The target was a peptidase S24/S26A/S26B/S26C domain-containing protein from Flavonifractor, and the sequence used may represent just one domain of it.

Target sequence: MSKPVSPLEREILSGNPVVTMTSGDSMEPLLFDHDTRVVIRRAEGPLKRGDLPVYRRPSGQFVMHRVVRVGKNCYYTRGDNRYGTERVPQEWMLGVVTEIYRKERHFPVTDWRYRLYVALWGGLYPIRYLVHRGKAWIRKVR

The site lay mostly on β-strands, with neighboring loop and helix residues, and mixed hydrophobic side chains with charged ones. The binder was a nanobody (VHH).

Starting binder sequence: QVQLVESGGGLVQVGGSLRLSCVVSGSISSFDLIGWYRQAPGKRREMVADIFNDGGINYAGSVKGRFTISRDNAKKTSYLQMNNVKPEDTGVYYCRLISYGDYWGQGTQVTVSS

Structure prediction before any mutation:
């Protein structure tokens, strides 16, 4: 890591669980800006498709995006509300979300309703991408 | 080595009130959250209320407006004030702390009788 270690990064790398509020709209409709909180833990093994890691880019930016494909010594991630995929070296990974506090609900990532969301939202990506492309095309014509 | 001890559970009549306490012992410097969870027989453990280190509070929808969570930092104690209790509030209430670890108390039984 080429940048100073933040307090958040230090706690996760020490193996301590961390609770933090999420920001931005890249993980909508699951995580909402300044509302949703997550529990992050250091990963105990290789991440798998559907996991929600936290990683730090060389720029120092923290990112929380879903693993959509596992590569050799890397992961491919995409925000739930995004259409672009990022190749993420495994060395950038800090931890993984294990629990979500959303509105008046709390659930672990092992909850079947959450796992269904992950499966369906991810599986519907091609359709969401085409709708996105269609909206952009309509804006151009109009 | 952190320990959580719940107290204040017991039998309470429908519509009544009960105050639960959770005393944290051991060495902690701060916490990310402290809160209350409950488990009825045959059901999964569920959140009741949490207070986060940024001051935010989250209540389960089933208890919002009836229960109040608070904390006394000097005593390292969290309180759950349960008002207007209902039969569905019956269960074992657990205190939880995230602070350099994820800690749970042994639980205290709350039974709401009609």
């Amino acid at each position: 890591m080429s940048k100073p270690v933040s307090p958040l990064e230090r706690e996760i790398l020490s193996g301590n669980p961390v609770v933090t509020m999420t920001s931005g709209d890249s993980m909508e409709p699951l995580l909402f800006d300044h509302d949703t909180r997550v529990v992050i833990r250091r990963a105990e093994g290789p991440l798998k498709r559907g996991d929600l890691p936290v990683y730090r880019r060389p720029s120092g930016q923290f990112v929380m995006h879903r693993v959509v494909r596992v590569g050799k010594n890397c992961y491919y991630t995409r925000g739930d509300n995004r259409y672009g995929t990022e190749r993420v070296p495994q060395e950038w990974m800090l931890g993984v979300v294990t629990e979500i506090y959303r509105k008046e609900r709390h659930f672990p990532v092992t909850d079947w309703r959450y796992r269904l969301y992950v499966a369906l939202w991810g599986g519907l990506y091609p359709i969401r991408y085409l709708v996105h492309r269609g909206k952009a095309w309509i804006r151009k014509v109009r | 080595q952190v320990q959580l001890v719940e107290s204040g559970g017991g039998l309470v009549q429908v519509g009544g009130s009960l105050r639960l306490s959770c005393v944290v012992s051991g060495s902690i410097s701060s916490f990310d959250l402290i809160g209350w969870y409950r488990q009825a027989p045959g059901k999964r453990r569920e959140m009741v209320a949490d207070i986060f280190n940024d001051g935010g509070i989250n209540y389960a929808g089933s208890v919002k407006g009836r229960f109040t969570i608070s904390r006394d930092n000097a005593k390292k104690t969290s309180y759950l004030q349960m008002n207007n209790v209902k039969p569905e509030d019956t269960g074992v209430y657990y205190c939880r702390l995230i602070s350099y670890g994820d800690y749970w108390g042994q639980g205290t039984q709350v039974t709401v009788s009609s």

Residues are numbered sequentially along each chain, not by an antibody scheme. All structures and binding effects were model predictions, and experiments might show something different.

In the starting model, binder Leu33, Phe52 and Ile98 gathered around target Val19, while binder Tyr37 and Arg96 hydrogen-bonded to target Tyr101. Salt bridges joined binder Asp54, Lys64, Arg96 and Asp102 to target Arg37, Glu104, Glu99 and Arg41, respectively. Each mutant was built on the running best, initially the starting design, and compared with it.

## Mutant 1: L33F

L33F, in CDR1, was computed to be unfavorable. Leu33 had rested against target Val19 and Tyr101, and with phenylalanine the binder could not be placed reliably. The rigid ring may have been too bulky for that space.

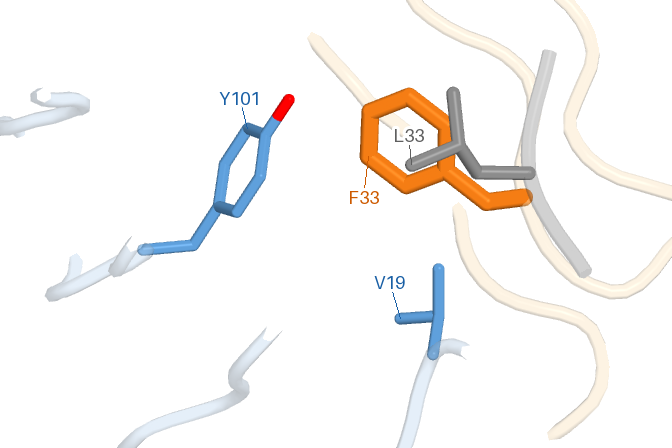
L33F beside target Val19 and Tyr101, with the old side chain in gray, the new one in orange and target residues in blue. Each close-up shows one of several predicted models, with close polar atoms joined by dashes; the text counts only contacts that most of the models share.

## Mutant 2: F52Y

The CDR2 substitution F52Y was computed to be strongly unfavorable. Phe52 had packed against target Val19, Arg37 and Tyr101, whereas the mutant gave no dependable binding geometry. Tyrosine adds only a hydroxyl, suggesting that the patch lacked either room or a hydrogen-bond partner for it.

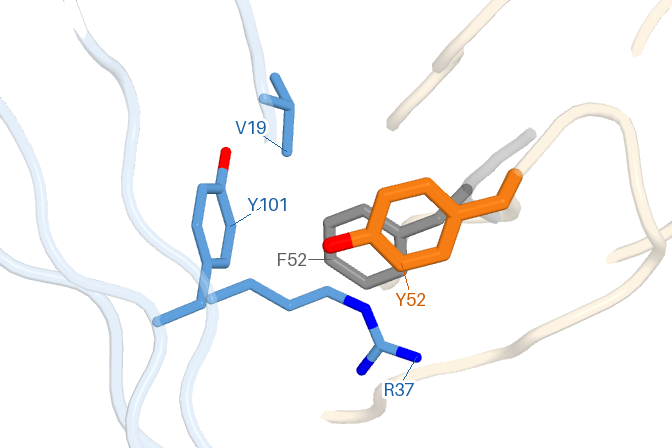
F52Y, overlaid on the earlier design's pose, with target Val19, Arg37 and Tyr101.

## Mutant 3: F52M

With F52M, the computed effect was highly unfavorable. No trustworthy pose emerged to show whether methionine could take over the ring's contacts with target Val19, Arg37 and Tyr101. Methionine is nonpolar but flexible and has no flat face, so hydrophobicity alone was apparently insufficient.

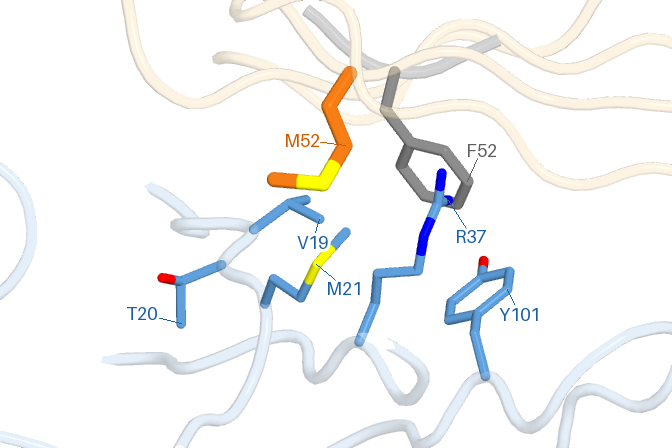
F52M among target Val19, Thr20, Met21, Arg37 and Tyr101.

## Mutant 4: D54Q+D102G

Together, D54Q+D102G were computed to be strongly unfavorable. Asp54 in CDR2 had formed a salt bridge with target Arg37, and Asp102 in CDR3 another with target Arg41, although it also lay near the like-charged target Glu99. Both carboxylates were removed, and the binder's placement became uncertain. Lost charge pairing was a plausible cause, but the pair did not reveal what D102G contributed.

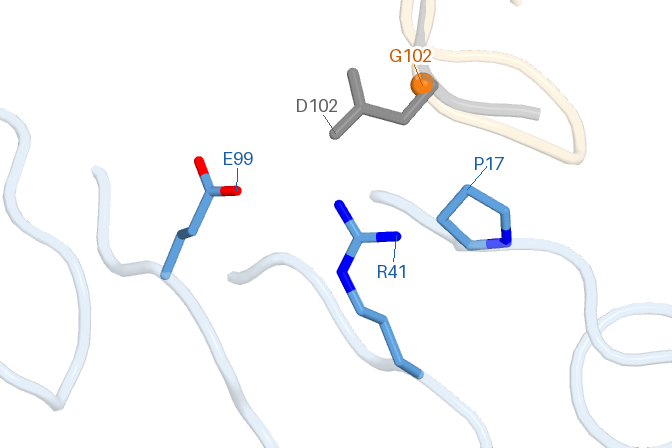
D102G, superimposed on the earlier design's pose, with target Pro17, Arg41 and Glu99.

## Mutant 5: D54G

D54G was computed to be unfavorable by a wide margin. Glycine had no side chain to replace the salt bridge to target Arg37, and the complex could not be modelled with confidence. A change at position 54 alone was thus enough for a large penalty, perhaps from the missing charge combined with a looser loop.

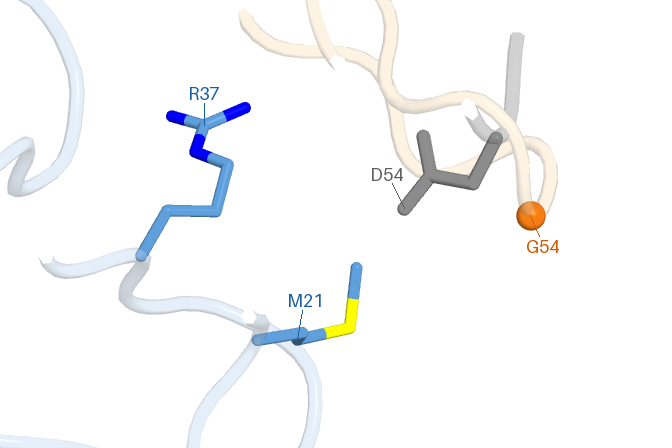
D54G next to target Met21 and Arg37.

## Mutant 6: L33M+Y59N

L33M+Y59N was computed to be favorable and became the running best. Where Leu33 had packed against target Val19 and Tyr101, Met33 only brushed them. In CDR2, Asn59 grazed target Glu104, much as Tyr59 had. These contacts did not explain the gain, and neither substitution was tested alone.

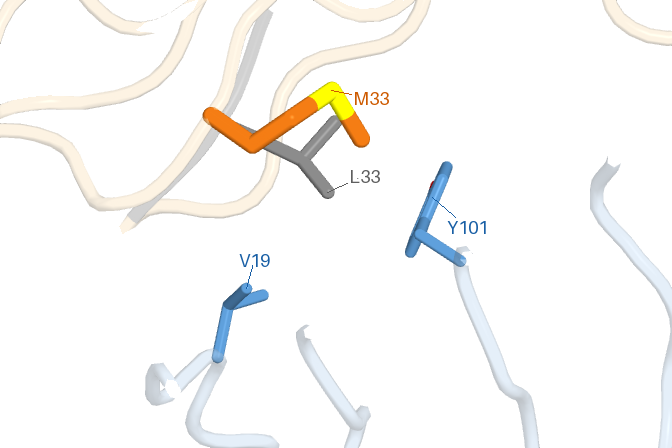
L33M with target Val19 and Tyr101.

## Mutant 7: D54T

For D54T, the computed result was strongly unfavorable. The aspartate that had paired with target Arg37 was gone, and no reliable pose was found. Threonine is small and can form hydrogen bonds, but it is neutral, which strengthened the inference that the negative charge mattered here.

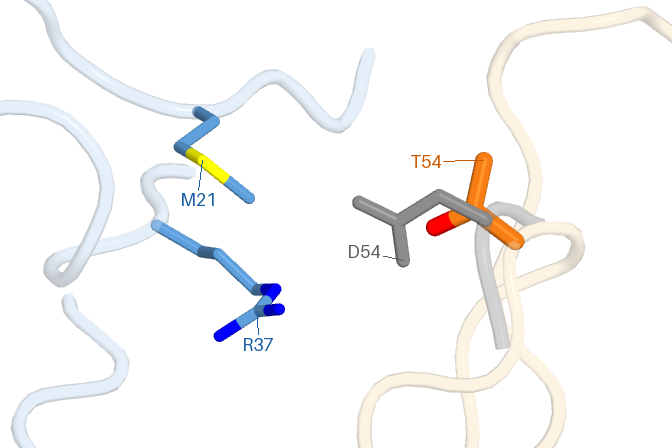
D54T alongside target Met21 and Arg37.

## Mutant 8: S99A

S99A, in CDR3, was computed to be essentially neutral and was not carried forward. Neither serine nor alanine made a persistent contact with the target, so the hydroxyl probably did little for the interface.

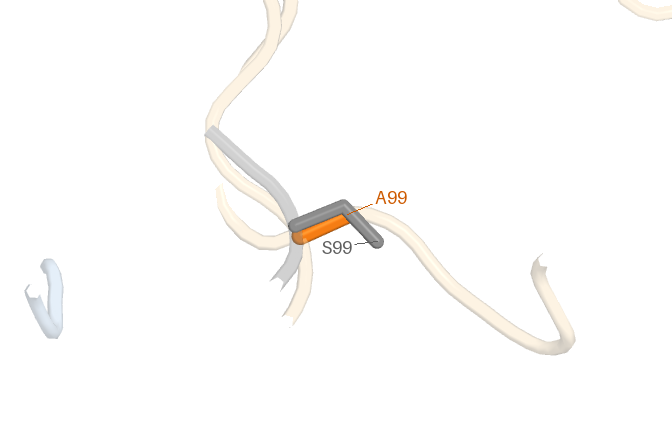
S99A, with no target residue near enough to be drawn.

## Mutant 9: G56E

In CDR2, G56E was computed to be unfavorable. Gly56 had made only glancing contact with target Arg37, and Glu56 formed a salt bridge with it. Elsewhere, however, binder Lys64 lost its packing against target Glu104. Since binder Asp54 already paired with that arginine, a second carboxylate may have added too little to offset the lost packing or the loss of glycine's backbone freedom.

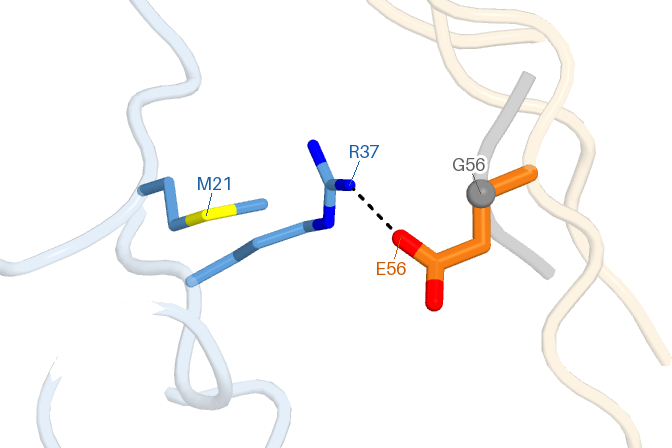
G56E near target Met21 and Arg37.

## Mutant 10: F52L

F52L was computed to be highly unfavorable. Leucine still packed against target Arg37, but exchanged the ring's contacts with target Val19 and Tyr101 for Met21. The binder shifted, bringing its Phe31 onto target Pro7, Leu8 and Glu11. Meanwhile, binder Asp32 lost its hydrogen bond and packing with target Val19, and binder Tyr37 lost its hydrogen bond to target Tyr101. The new contacts apparently could not make up for those given up on the strands.

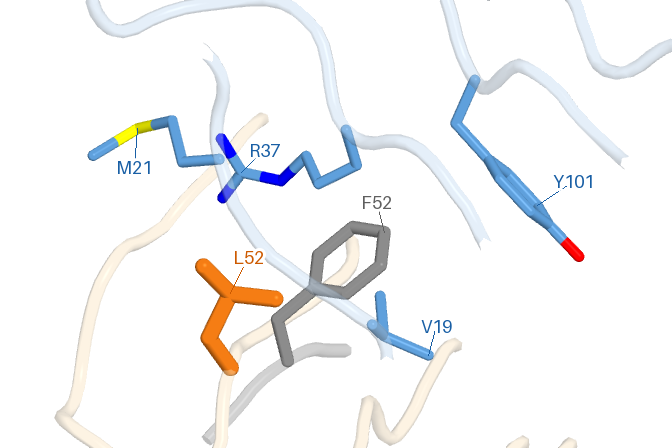
F52L with target Val19, Met21, Arg37 and Tyr101.

## Mutant 11: D32Q

The CDR1 substitution D32Q was computed to be favorable, and it joined L33M+Y59N in the running best. Asp32 had packed against target Val19 and hydrogen-bonded to its backbone. Gln32 kept both interactions, adding a hydrogen bond to the backbone of target Pro17 and packing against target Val18. Glutamine reaches farther, and its amide both donates and accepts hydrogen bonds, which likely suited this accessible stretch of backbone.

Two new framework contacts may also have helped. Binder Arg44 formed a salt bridge with target Asp111, and binder Gly61 made a backbone-to-backbone hydrogen bond with target Glu104.

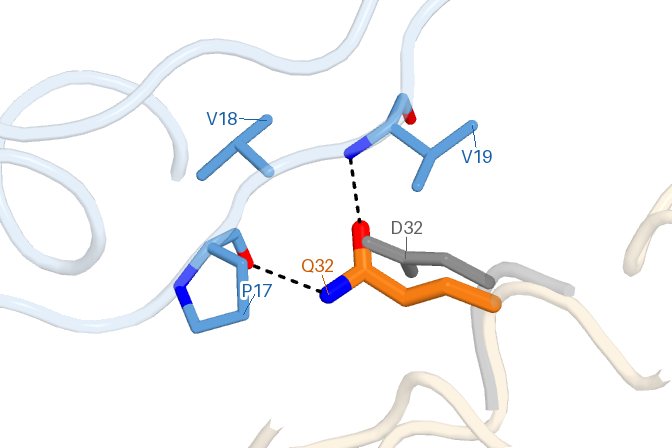
D32Q beside target Pro17, Val18 and Val19.

## Mutant 12: F52Q

F52Q had a strongly unfavorable computed effect. Without the ring that had lain against target Val19, Arg37 and Tyr101, the binder had no well-defined position. A polar amide was probably a poor match for a surface of valine methyls, a tyrosine ring and the hydrocarbon stem of arginine.

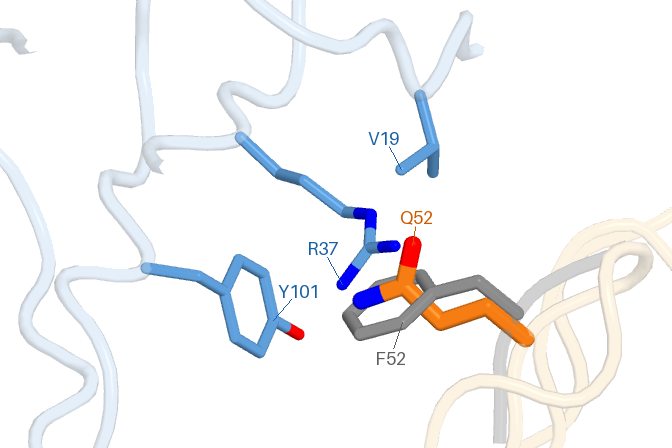
F52Q among target Val19, Arg37 and Tyr101.

## Mutant 13: Y100M

Y100M, in CDR3, was computed to make little difference, so the running best stayed as it was. Tyr100 had leaned against target Glu11, while methionine only skimmed target Glu11 and Asn16. Binder Arg96 also lost its hydrogen bond to target Tyr101. The tolerance suggested that an aromatic ring was not essential at position 100.

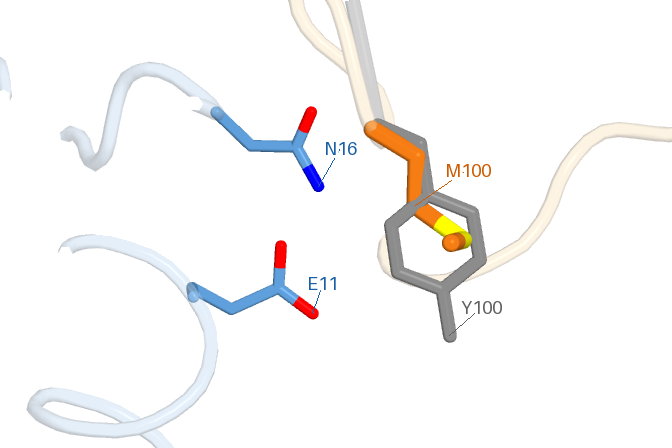
Y100M near target Glu11 and Asn16.

## Mutant 14: F52L

Repeated on the running best that now carried Gln32, F52L was computed to be strongly unfavorable. This time no credible pose replaced the one in which Phe52 had contacted target Val19, Arg37 and Tyr101. The added CDR1 interactions did not appear to make the ring dispensable.

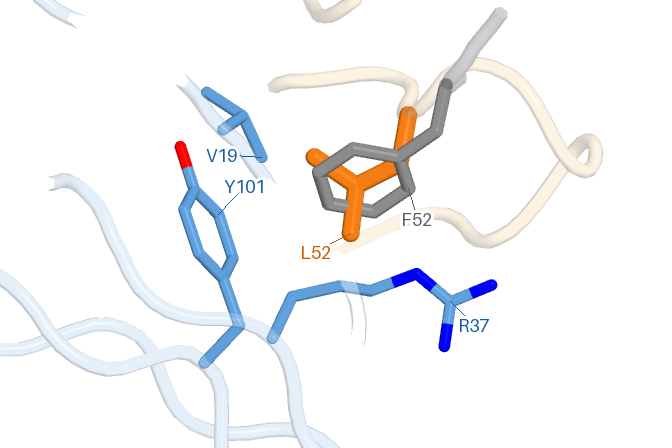
F52L beside target Val19, Arg37 and Tyr101.

## Mutant 15: F52E+Y100V

The double mutant F52E+Y100V was computed to be highly unfavorable. It removed the phenyl ring from target Val19, Arg37 and Tyr101 and the tyrosine from target Glu11, leaving the binding mode unresolved. Glutamate might in principle pair with the arginine, but burying its charge by the valine would probably be costly. The other position 52 mutants made F52E the likelier cause, although neither substitution was isolated.

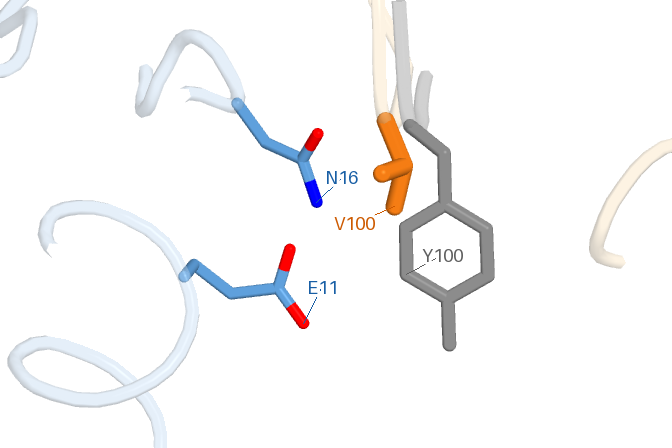
Y100V, laid over the earlier design's pose, with target Glu11 and Asn16.

## Mutant 16: Y100R

Y100R was computed to be favorable and was added to the running best. Tyrosine had simply packed against Glu11, on a target helix, whereas arginine formed a salt bridge with it. Since the long but uncharged methionine had changed little, the positive charge was the likely source of the gain. Unlike Glu56 earlier, Arg100 engaged a target residue that had no salt bridge to the binder yet.

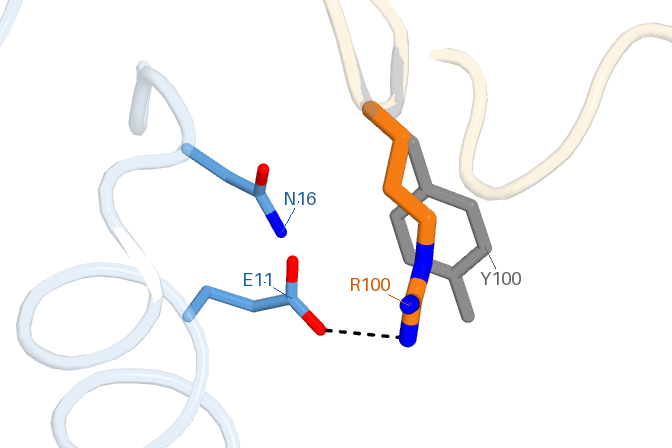
Y100R with target Glu11 and Asn16.

## Mutant 17: F52L

With Arg100 in place, F52L was computed to be unfavorable by a large margin. Leucine retained packing against target Arg37 but not Val19 or Tyr101. Binder Met47 also lost its packing with target Arg105, as did binder Asp50 with target Tyr101. The phenyl ring therefore seemed to help seat its neighbors as well as making its own contacts.

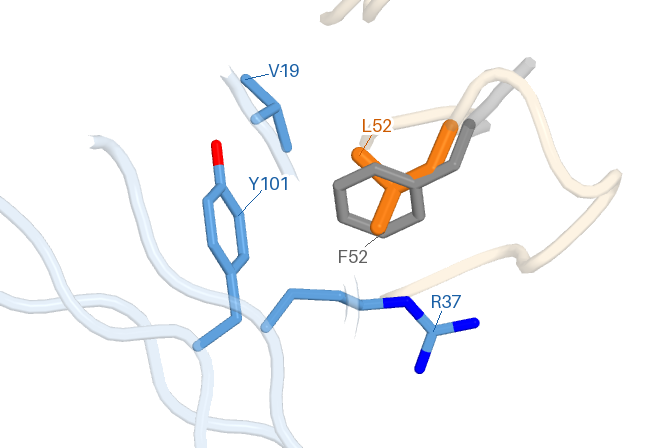
F52L next to target Val19, Arg37 and Tyr101.

## The resulting design

The overall best was mutant 16, carrying D32Q+L33M+Y59N+Y100R. It was computed to be far more favorable than the starting design, and its interface was predicted with confidence.

Final binder sequence: QVQLVESGGGLVQVGGSLRLSCVVSGSISSFQMIGWYRQAPGKRREMVADIFNDGGINNAGSVKGRFTISRDNAKKTSYLQMNNVKPEDTGVYYCRLISRGDYWGQGTQVTVSS

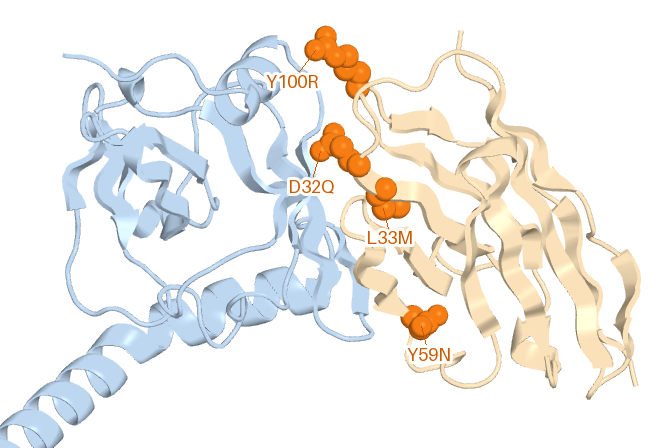
The whole final complex, with the target in pale blue, the binder in pale orange and the side chains that differ from the start as orange spheres.

## What the target wanted from a binder

The predictions favored keeping two CDR2 residues above all: phenylalanine at binder position 52, spanning target Val19, Arg37 and Tyr101, and aspartate at 54, paired with target Arg37. They also favored a glutamine amide at 32, hydrogen-bonding to the backbone of target Pro17 and Val19, and a positively charged arginine at 100, opposite target Glu11. Binder Met33 and Asn59 were supported only as a pair.

The modelled interface also drew on binder Tyr37, Met47 and Asp50 around target Tyr101, and on binder Ile98 against target Pro17 and Val19. Salt bridges ran from binder Arg44, Lys64, Arg96 and Asp102 to target Asp111, Glu104, Glu99 and Arg41, respectively. None of these binder residues was varied alone, so their individual importance remained unknown.

The predictions argued against every replacement tried at binder position 52, even tyrosine, and against neutral residues at 54, phenylalanine at 33 and glutamate at 56. Overall, they favored a binder that preserved its aromatic packing and the adjacent salt bridge while reaching for target backbone groups and charges it had not yet engaged.